Engineer: The binder covers a stretch of strands formed by the target's N-terminal segment and a region near its C-terminus. The target is a 4'-phosphopantetheinyl transferase domain-containing protein from a Crocinitomicaceae bacterium: MPLIQFIDKSKFNIGIWKIANHEYNPEFSRVLHPCYHADLDAYKNNFRKIQIHATKLLFEQLAPGDELYLEDDKPFIRGNEKFVSVAHTQNLVAMIIAKYPCGIDIESTKRDATQIKHKFLNDDDFTSGKSNKKLIQNWCSKEVLFKINGRKDIHFKEHLTIKKNGEFFSGYCEHPEIKFNSTIKVLNFESYFLAFNINYREEVNVIV

The starting binder is a nanobody: EVQLVESGGGLVQAGGSLRLSCVASGIDVEKASLAWYRQPPGNERDWVATISKKFKNAADSVKGRFTVSRDNAKNTLYLQMNSLEPEDTATYYCWDFLDDIWGQGTLVTVSS

Predicted starting complex, target first:
Amino acid sequence: MPLIQFIDKSKFNIGIWKIANHEYNPEFSRVLHPCYHADLDAYKNNFRKIQIHATKLLFEQLAPGDELYLEDDKPFIRGNEKFVSVAHTQNLVAMIIAKYPCGIDIESTKRDATQIKHKFLNDDDFTSGKSNKKLIQNWCSKEVLFKINGRKDIHFKEHLTIKKNGEFFSGYCEHPEIKFNSTIKVLNFESYFLAFNINYREEVNVIV
Amino acid sequence: EVQLVESGGGLVQAGGSLRLSCVASGIDVEKASLAWYRQPPGNERDWVATISKKFKNAADSVKGRFTVSRDNAKNTLYLQMNSLEPEDTATYYCWDFLDDIWGQGTLVTVSS
């Protein structure tokens, strides 16, 4: 199974795994980490099993010796000093591991976001939403913000805002229980946008 | 500013060899994650090989025939292509993953 991209930086690493057609072989279950066996048995779709398997293999490349586990379908690293986020397409798995709360998302550049923009844009968002590609960049940036925390009551339109910041985006979460910001990089990778945050700053309101 | 410049493409007979070069500026090739991609005529860009500080790999279709390497002193990425087939005909690009910078490409034509 080919790891096609790998970045190792002092504060984070990123990997991208491309699933080849021969990797749909059912014998892959023998190499799966035990935390994934129960998830695989619940699925009839071999494609989903292969995505989960590729996720584990990618993790072993990015964090050898660490243990990945899932809690409510969200990935965690055993211990408390590293953060992980995972995104999938049909044929790709993308993963970030960082020393700070992190998120990663990957979205097709051919996706039509114009029909759903009212569900995720607010008046404070970067107003380049006329082009479908810019709508997708906004959407995947909000997915990054959402994945950083993962609270189910975070709403893209109401709580998340994306601003343009030169070659980057500035992402803001303004939820009553959690407020933070991050700088987000969005790459045009093959036929996809790949988005991830490069930092995390929790906003603290001190009431004395 | 990051720039990537490919060279070494040309016409070669099937079974032949070529070495492509990608000269980088504005980044340190030793610390970067750099990749070779190729675009066959009328098709999308396909991943060929990646090299980073602790990692290198190549696509299954070229494994054993193509080798990615770097020369840190020259700040240059290489692709050694052996046992070339007509299906290897494409424009070859180098790409800096983190900066999202592509070179202009170098054309490789493999004749039967």
């Amino acid at each position: 199974m080919p790891l096609i991209q790998f970045i190792d930086k002092s504060k984070f690493n990123i990997g991208i795994w491309k699933i080849a057609n021969h990797e749909y072989n059912p014998e892959f279950s023998r190499v799966l980490h035990p935390c994934y066996h129960a998830d695989l048995d619940a699925y009839k779709n071999n494609f989903r099993k292969i995505q989960i398997h590729a996720t584990k293999l990618l993790f072993e490349q990015l964090a050898p010796g660490d243990e990945l586990y899932l809690e409510d379908d969200k990935p965690f690293i055993r211990g408390n000093e590293k953060f992980v986020s995972v995104a999938h397409t049909q044929n790709l798995v993308a993963m970030i591991i960082a020393k700070y709360p992190c998120g990663i998302d990957i979205e097709s550049t051919k996706r039509d976001a114009t029909q759903i923009k009212h569900k995720f844009l607010n008046d404070d968002d970067f107003t380049s939403g006329k082009s479908n590609k810019k709508l997708i960049q906004n959407w995947c940036s909000k997915e990054v913000l959402f994945k950083i925390n993962g609270r189910k009551d975070i709403h893209f339109k109401e709580h998340l805002t994306i601003k343009k910041n030169g070659e980057f985006f500035s992402g803001y979460c303004e939820h009553p229980e959690i407020k933070f910001n991050s700088t987000i990089k969005v790459l045009n990778f093959e036929s996809y946008f790949l988005a991830f945050n490069i930092n995390y700053r929790e906003e603290v309101n001190v009431i004395v | 500013e990051v720039q990537l410049v490919e060279s070494g493409g040309g016409l070669v007979q099937a079974g032949g060899s070529l070495r492509l070069s990608c000269v980088a500026s504005g980044i340190d090739v030793e610390k970067a994650s750099l990749a070779w991609y190729r675009q066959p005529p009328g098709n999308e860009r396909d991943w060929v090989a990646t090299i980073s500080k602790k990692f290198k790999n190549a696509a299954d279709s070229v494994k054993g025939r193509f080798t990615v390497s770097r020369d840190n002193a020259k700040n240059t990425l290489y692709l050694q292509m052996n046992s070339l087939e007509p299906e290897d005909t494409a424009t070859y690009y180098c790409w800096d993953f983190l900066d999202d910078i592509w070179g202009q490409g170098t054309l490789v034509t493999v004749s039967s």

Analyst: All structures and outcomes here are computed, and none is backed by experiment. Numbering is sequential along each chain, not by an antibody scheme. Each trial is compared with the template, the best design so far.

Engineer: The first edit is T50K. In CDR2, Thr50 touches target Ile4 and hydrogen-bonds to its backbone.

Analyst: It is predicted to be severely damaging, with no reliable binding arrangement emerging. Burying a charge against this strand is probably costly.

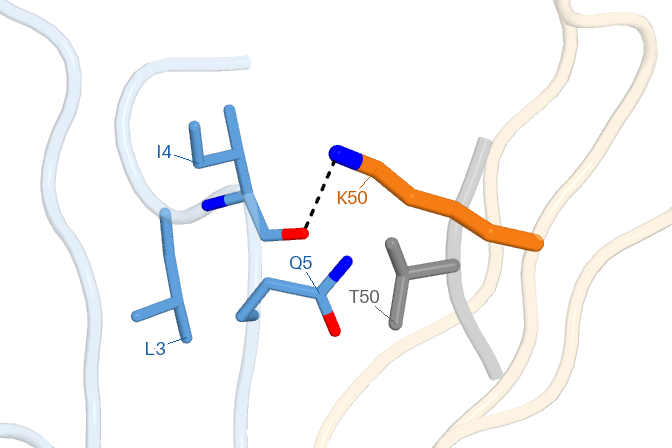
T50K near target Leu3, Ile4 and Gln5, with the old side chain gray, the new one orange and the target blue. These views use one predicted model apiece and draw its polar contacts as dashes; the text follows the consensus of the predictions, so the two can differ.

Engineer: What about N57F? CDR2's Asn57 hydrogen-bonds to the backbone of target Leu3.

Analyst: Predicted binding is reduced. Phe57 lies against target Met1 and Leu3, but loses that bond, and the binder's Thr50, Ser52 and Phe55 each shed a contact. The rigid ring may unsettle the loop.

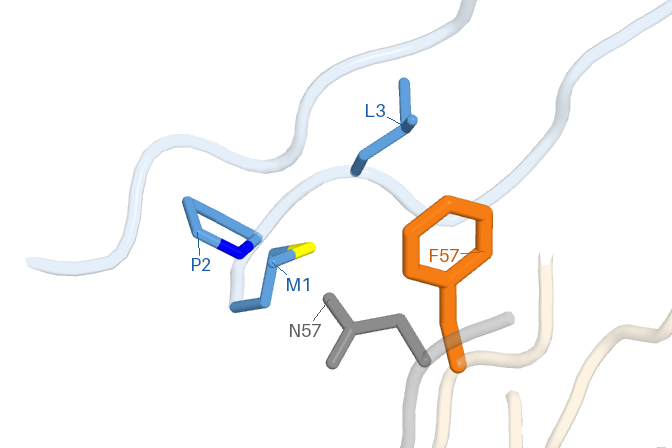
N57F beside target Met1, Pro2 and Leu3.

Engineer: And S33F? Ser33, in CDR1, bonds to the backbone of target Phe6 and touches Ile7.

Analyst: That is far inferior by the score, and the complex cannot be modelled convincingly. A large ring probably cannot fit where the small hydroxyl meets the strand.

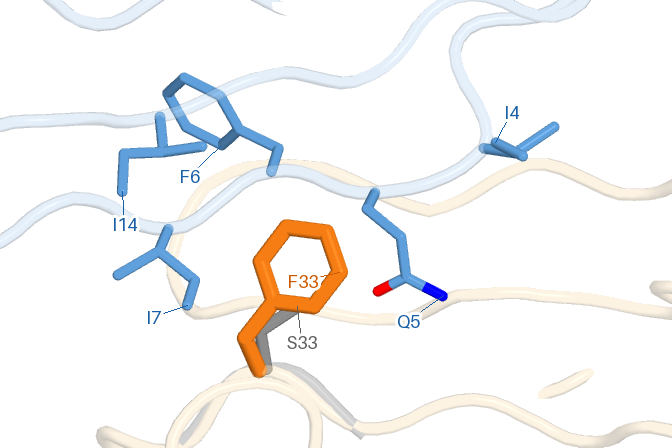
S33F laid onto the template's pose, with target Ile4, Gln5, Phe6, Ile7 and Ile14.

Engineer: CDR2's Ser52 also bonds to the backbone of target Phe6. What does S52N do?

Analyst: Predicted binding is essentially unchanged. Asn52 makes the same bond, so the amide seems an adequate stand-in, although binder Ser33 loses its own bond to that backbone.

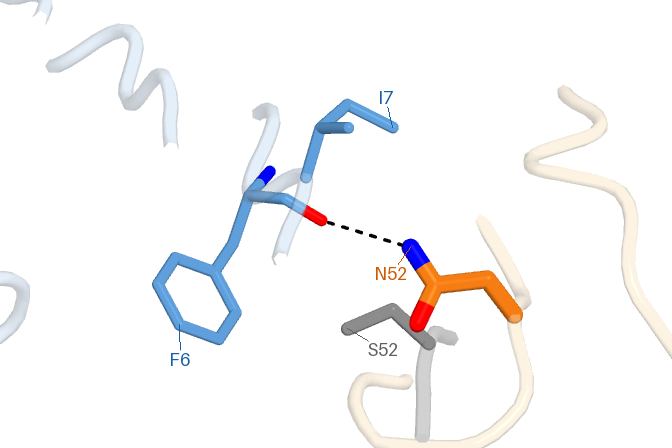
S52N near target Phe6 and Ile7.

Engineer: D99R reverses a charge in CDR3, where Asp99 only grazes target Lys185.

Analyst: The edit is predicted to be tolerated, without gain. Arg99 is just as peripheral, which may be why charge matters little.

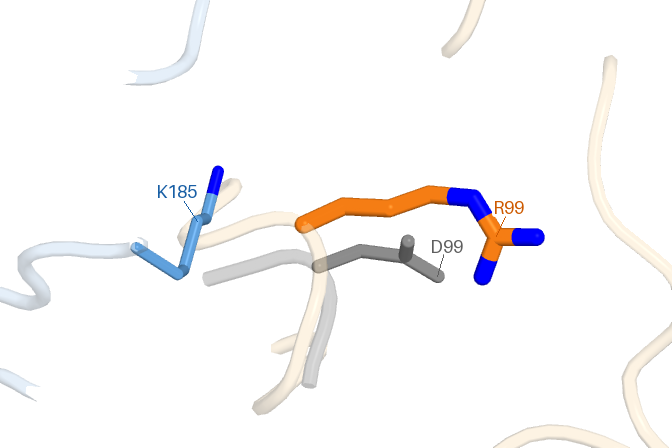
D99R near target Lys185.

Engineer: Next door is L98W. Leu98 rests on target Ile7 and Phe196.

Analyst: This is superior by the score and becomes the template. Trp98 reaches target Lys9, Phe12, Lys185 and Phe196, and its backbone bonds to Lys185. The broad indole probably covers more of this patch of aromatic rings and lysine stems.

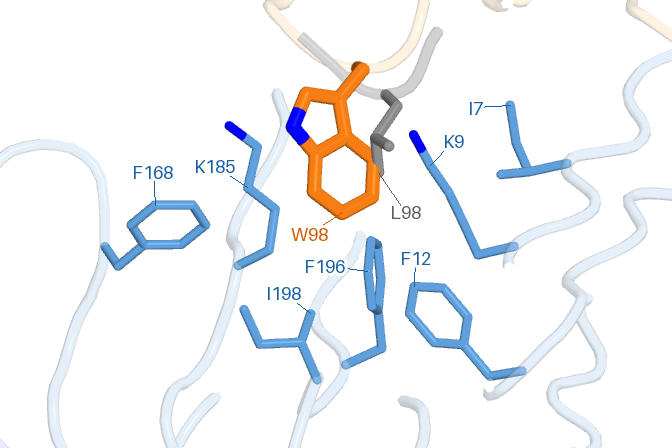
L98W among target Ile7, Lys9, Phe12, Phe168, Lys185, Phe196 and Ile198.

Engineer: Now N57W comes with W98Y, replacing the asparagine bonded to target Leu3 and the tryptophan on that patch.

Analyst: Together they are predicted to be damaging, so Trp98 stays. Trp57 touches Leu3 without the hydrogen bond, while Tyr98 gains target Ile7 but loses Phe12 and the bond to Lys185. Either edit could be responsible.

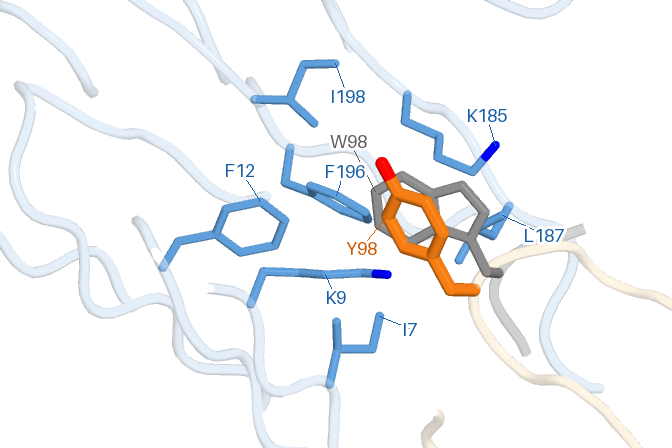
W98Y among target Ile7, Lys9, Phe12, Lys185, Leu187, Phe196 and Ile198.

Engineer: How does D100Y fare? CDR3's Asp100 touches target Asn188 and bonds to its backbone.

Analyst: Predicted binding is sharply reduced. Tyr100 still touches Asn188, but the hydrogen bond is gone. This exposed backbone seems to need a polar partner with suitable geometry.

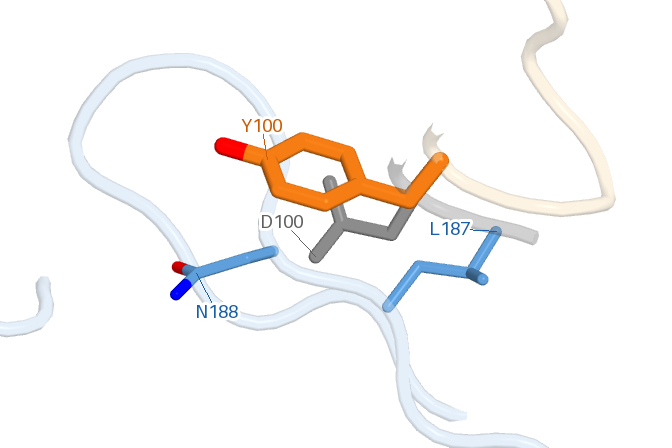
D100Y beside target Leu187 and Asn188.

Engineer: T50Y returns to the threonine bonded to the backbone of target Ile4.

Analyst: It is level by the score, and the template stands. Tyr50 spreads along target Leu3, Ile4, Gln5 and Phe6, perhaps making up for the lost bond. That suggests lysine's difficulty was charge more than size.

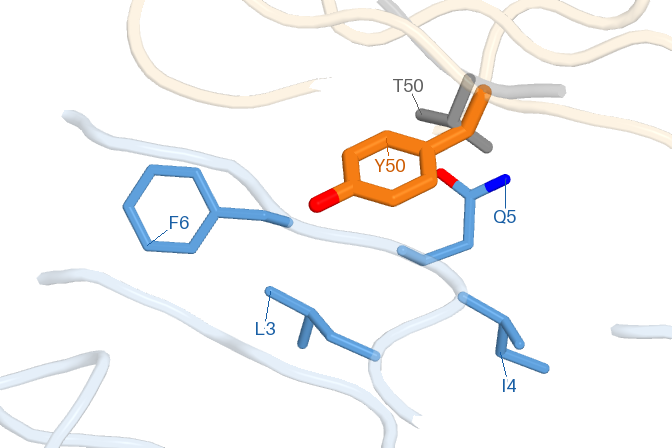
T50Y along target Leu3, Ile4, Gln5 and Phe6.

Engineer: Then K54R with D100Q? CDR2's Lys54 forms a salt bridge with target Asp8, and Asp100 holds the backbone of target Asn188.

Analyst: The pair is predicted to be advantageous, and both enter the template. Arg54 keeps the salt bridge, while Gln100 keeps the backbone bond and adds contact with target Leu187. Binder Tyr37 and Ser52 lose their hydrogen bonds. Glutamine's longer reach may help, but neither edit can be credited alone.

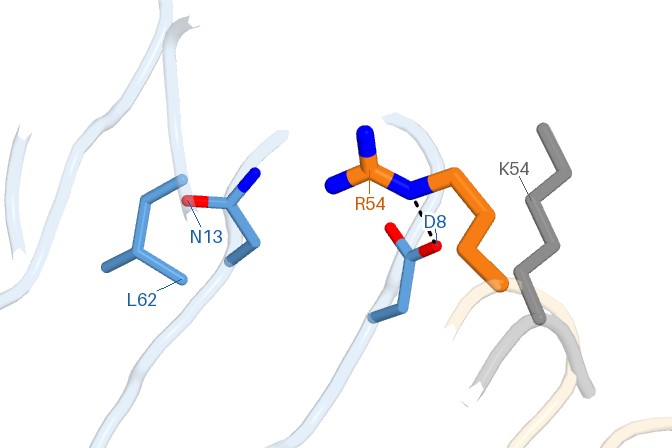
K54R near target Asp8, Asn13 and Leu62.

Engineer: Consider A35T with S52E. CDR1's Ala35 barely reaches target Gln5, and Ser52 now only brushes target Phe6.

Analyst: Predicted binding is about unchanged, and neither is kept. Thr35 bonds to Gln5 and Glu52 leans on Phe6. The contacts don't explain why no gain follows.

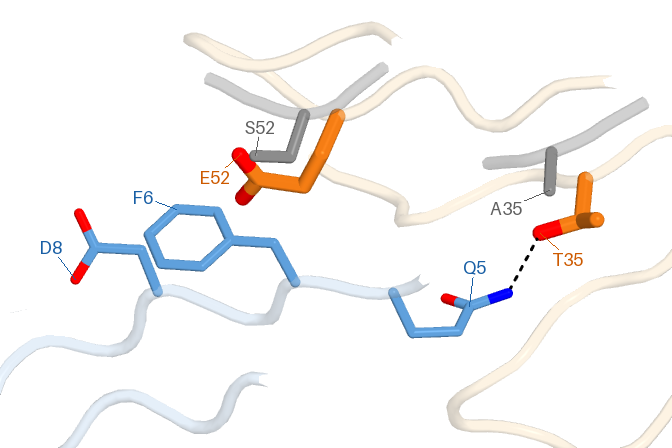
S52E and A35T near target Gln5, Phe6 and Asp8.

Engineer: What of S33M, at the serine bonded to the backbone of target Phe6?

Analyst: It is inferior by the score. Met33 touches target Ile7 but cannot replace the hydroxyl's bond. Its flexibility may explain why it costs less than phenylalanine did.

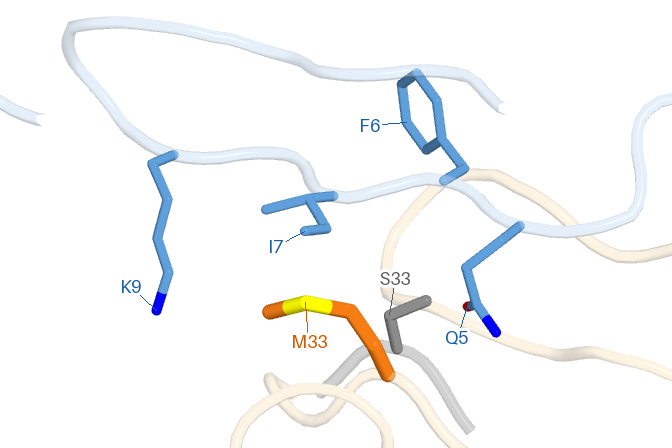
S33M near target Gln5, Phe6, Ile7 and Lys9.

Engineer: S52T adds a methyl group to the serine skimming target Phe6.

Analyst: The predictions find it tolerated, but no better. Thr52 sits more closely against Phe6. With asparagine and glutamate also accepted, this position appears permissive.

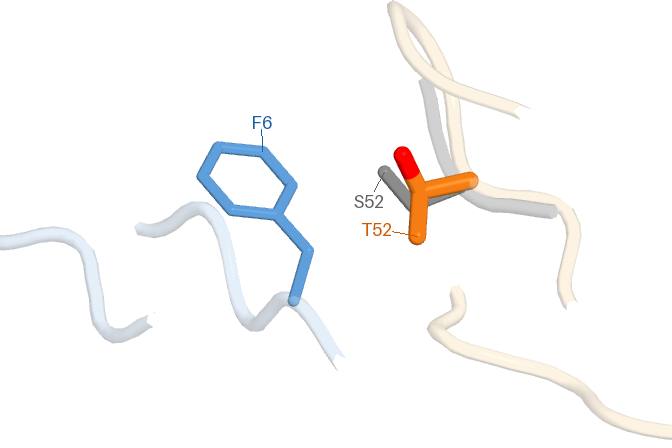
S52T beside target Phe6.

Engineer: How about F55P with Q100L? CDR2's Phe55 covers target Leu3 and Phe6, while Gln100 touches target Leu187 and bonds to Asn188.

Analyst: Predicted binding is greatly reduced, leaving no dependable model of the complex. Proline removes an aromatic contact and constrains the loop, and leucine's side chain cannot hydrogen-bond. Either or both could be to blame.

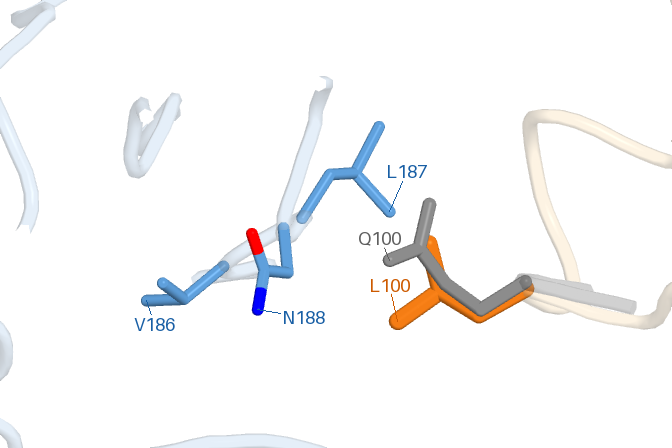
Q100L near target Val186, Leu187 and Asn188.

Engineer: And K56T? CDR2's Lys56 has no lasting contact with the target.

Analyst: The score shows no real difference, so the lysine stays. Thr56 makes no lasting contact either, probably because the position lies away from the interface.

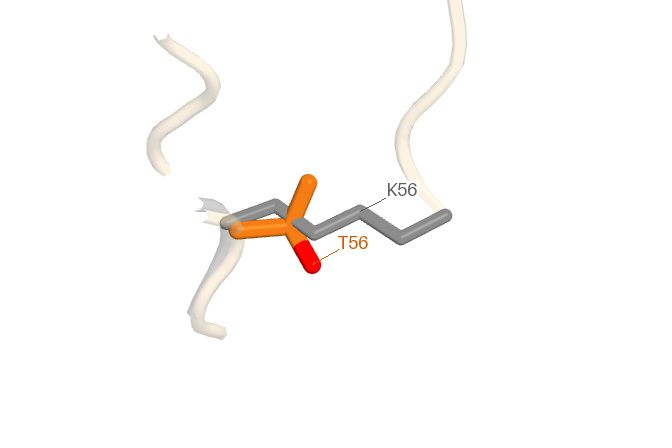
K56T, with no target residue close enough to draw.

Engineer: N57L again replaces the asparagine bonded to the backbone of target Leu3.

Analyst: Predicted binding is improved, and the edit is kept. Leu57 nestles against target Leu3 and Ile4, while binder Arg54 trades its Asp8 salt bridge for a bond to the backbone of target Gln61. Leucine may suit this nonpolar spot without the bulk of the aromatic rings tried on earlier templates.

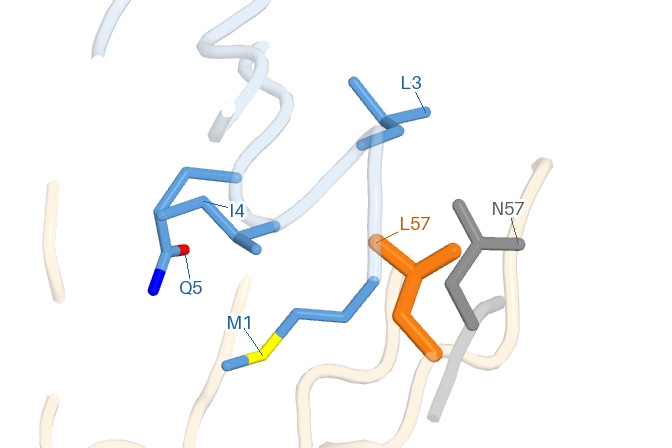
N57L among target Met1, Leu3, Ile4 and Gln5.

Engineer: Which design is best overall?

Analyst: The one carrying K54R, N57L, L98W and D100Q. It is far superior to the start by the score, and its interface is predicted with confidence: EVQLVESGGGLVQAGGSLRLSCVASGIDVEKASLAWYRQPPGNERDWVATISKRFKLAADSVKGRFTVSRDNAKNTLYLQMNSLEPEDTATYYCWDFWDQIWGQGTLVTVSS

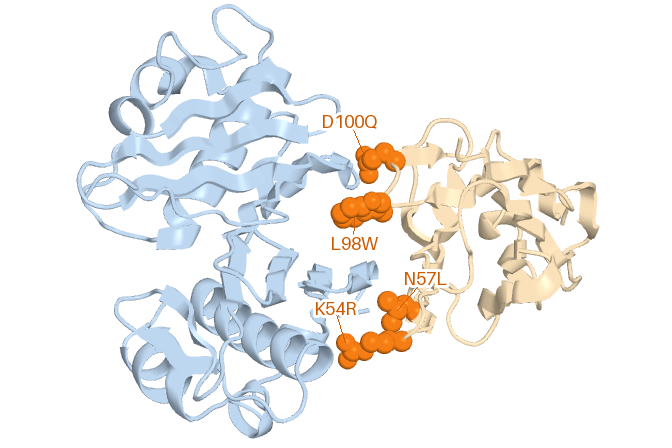
The final complex, with the target pale blue, the binder pale orange and the changed side chains as orange spheres.

Engineer: So what does this target want from a binder?

Analyst: The predictions favor nonpolar cover of its strands, with polar side chains meeting exposed backbone. In CDR3, they favor tryptophan at 98 over target Ile7, Lys9, Phe12, Lys185 and Phe196. Binder Trp95 and Phe97, never varied, cover the neighboring surface around target Phe189 and Leu187. Position 100 does best with a hydrogen-bonding side chain, such as glutamine, facing target Asn188.

Along the target's N-terminal segment, they favor a small serine at binder position 33, an uncharged threonine or tyrosine at 50 and leucine at 57. Binder Phe55 and Arg54 flank target Phe6, and framework Trp47 and Tyr37 meet target Ile4 and Glu190. Binder positions 52, 56 and 99 accept change with little effect.

They disfavor bulk at 33, lysine at 50, aromatic rings at 57, tyrosine at 100, and proline at 55 combined with leucine at 100.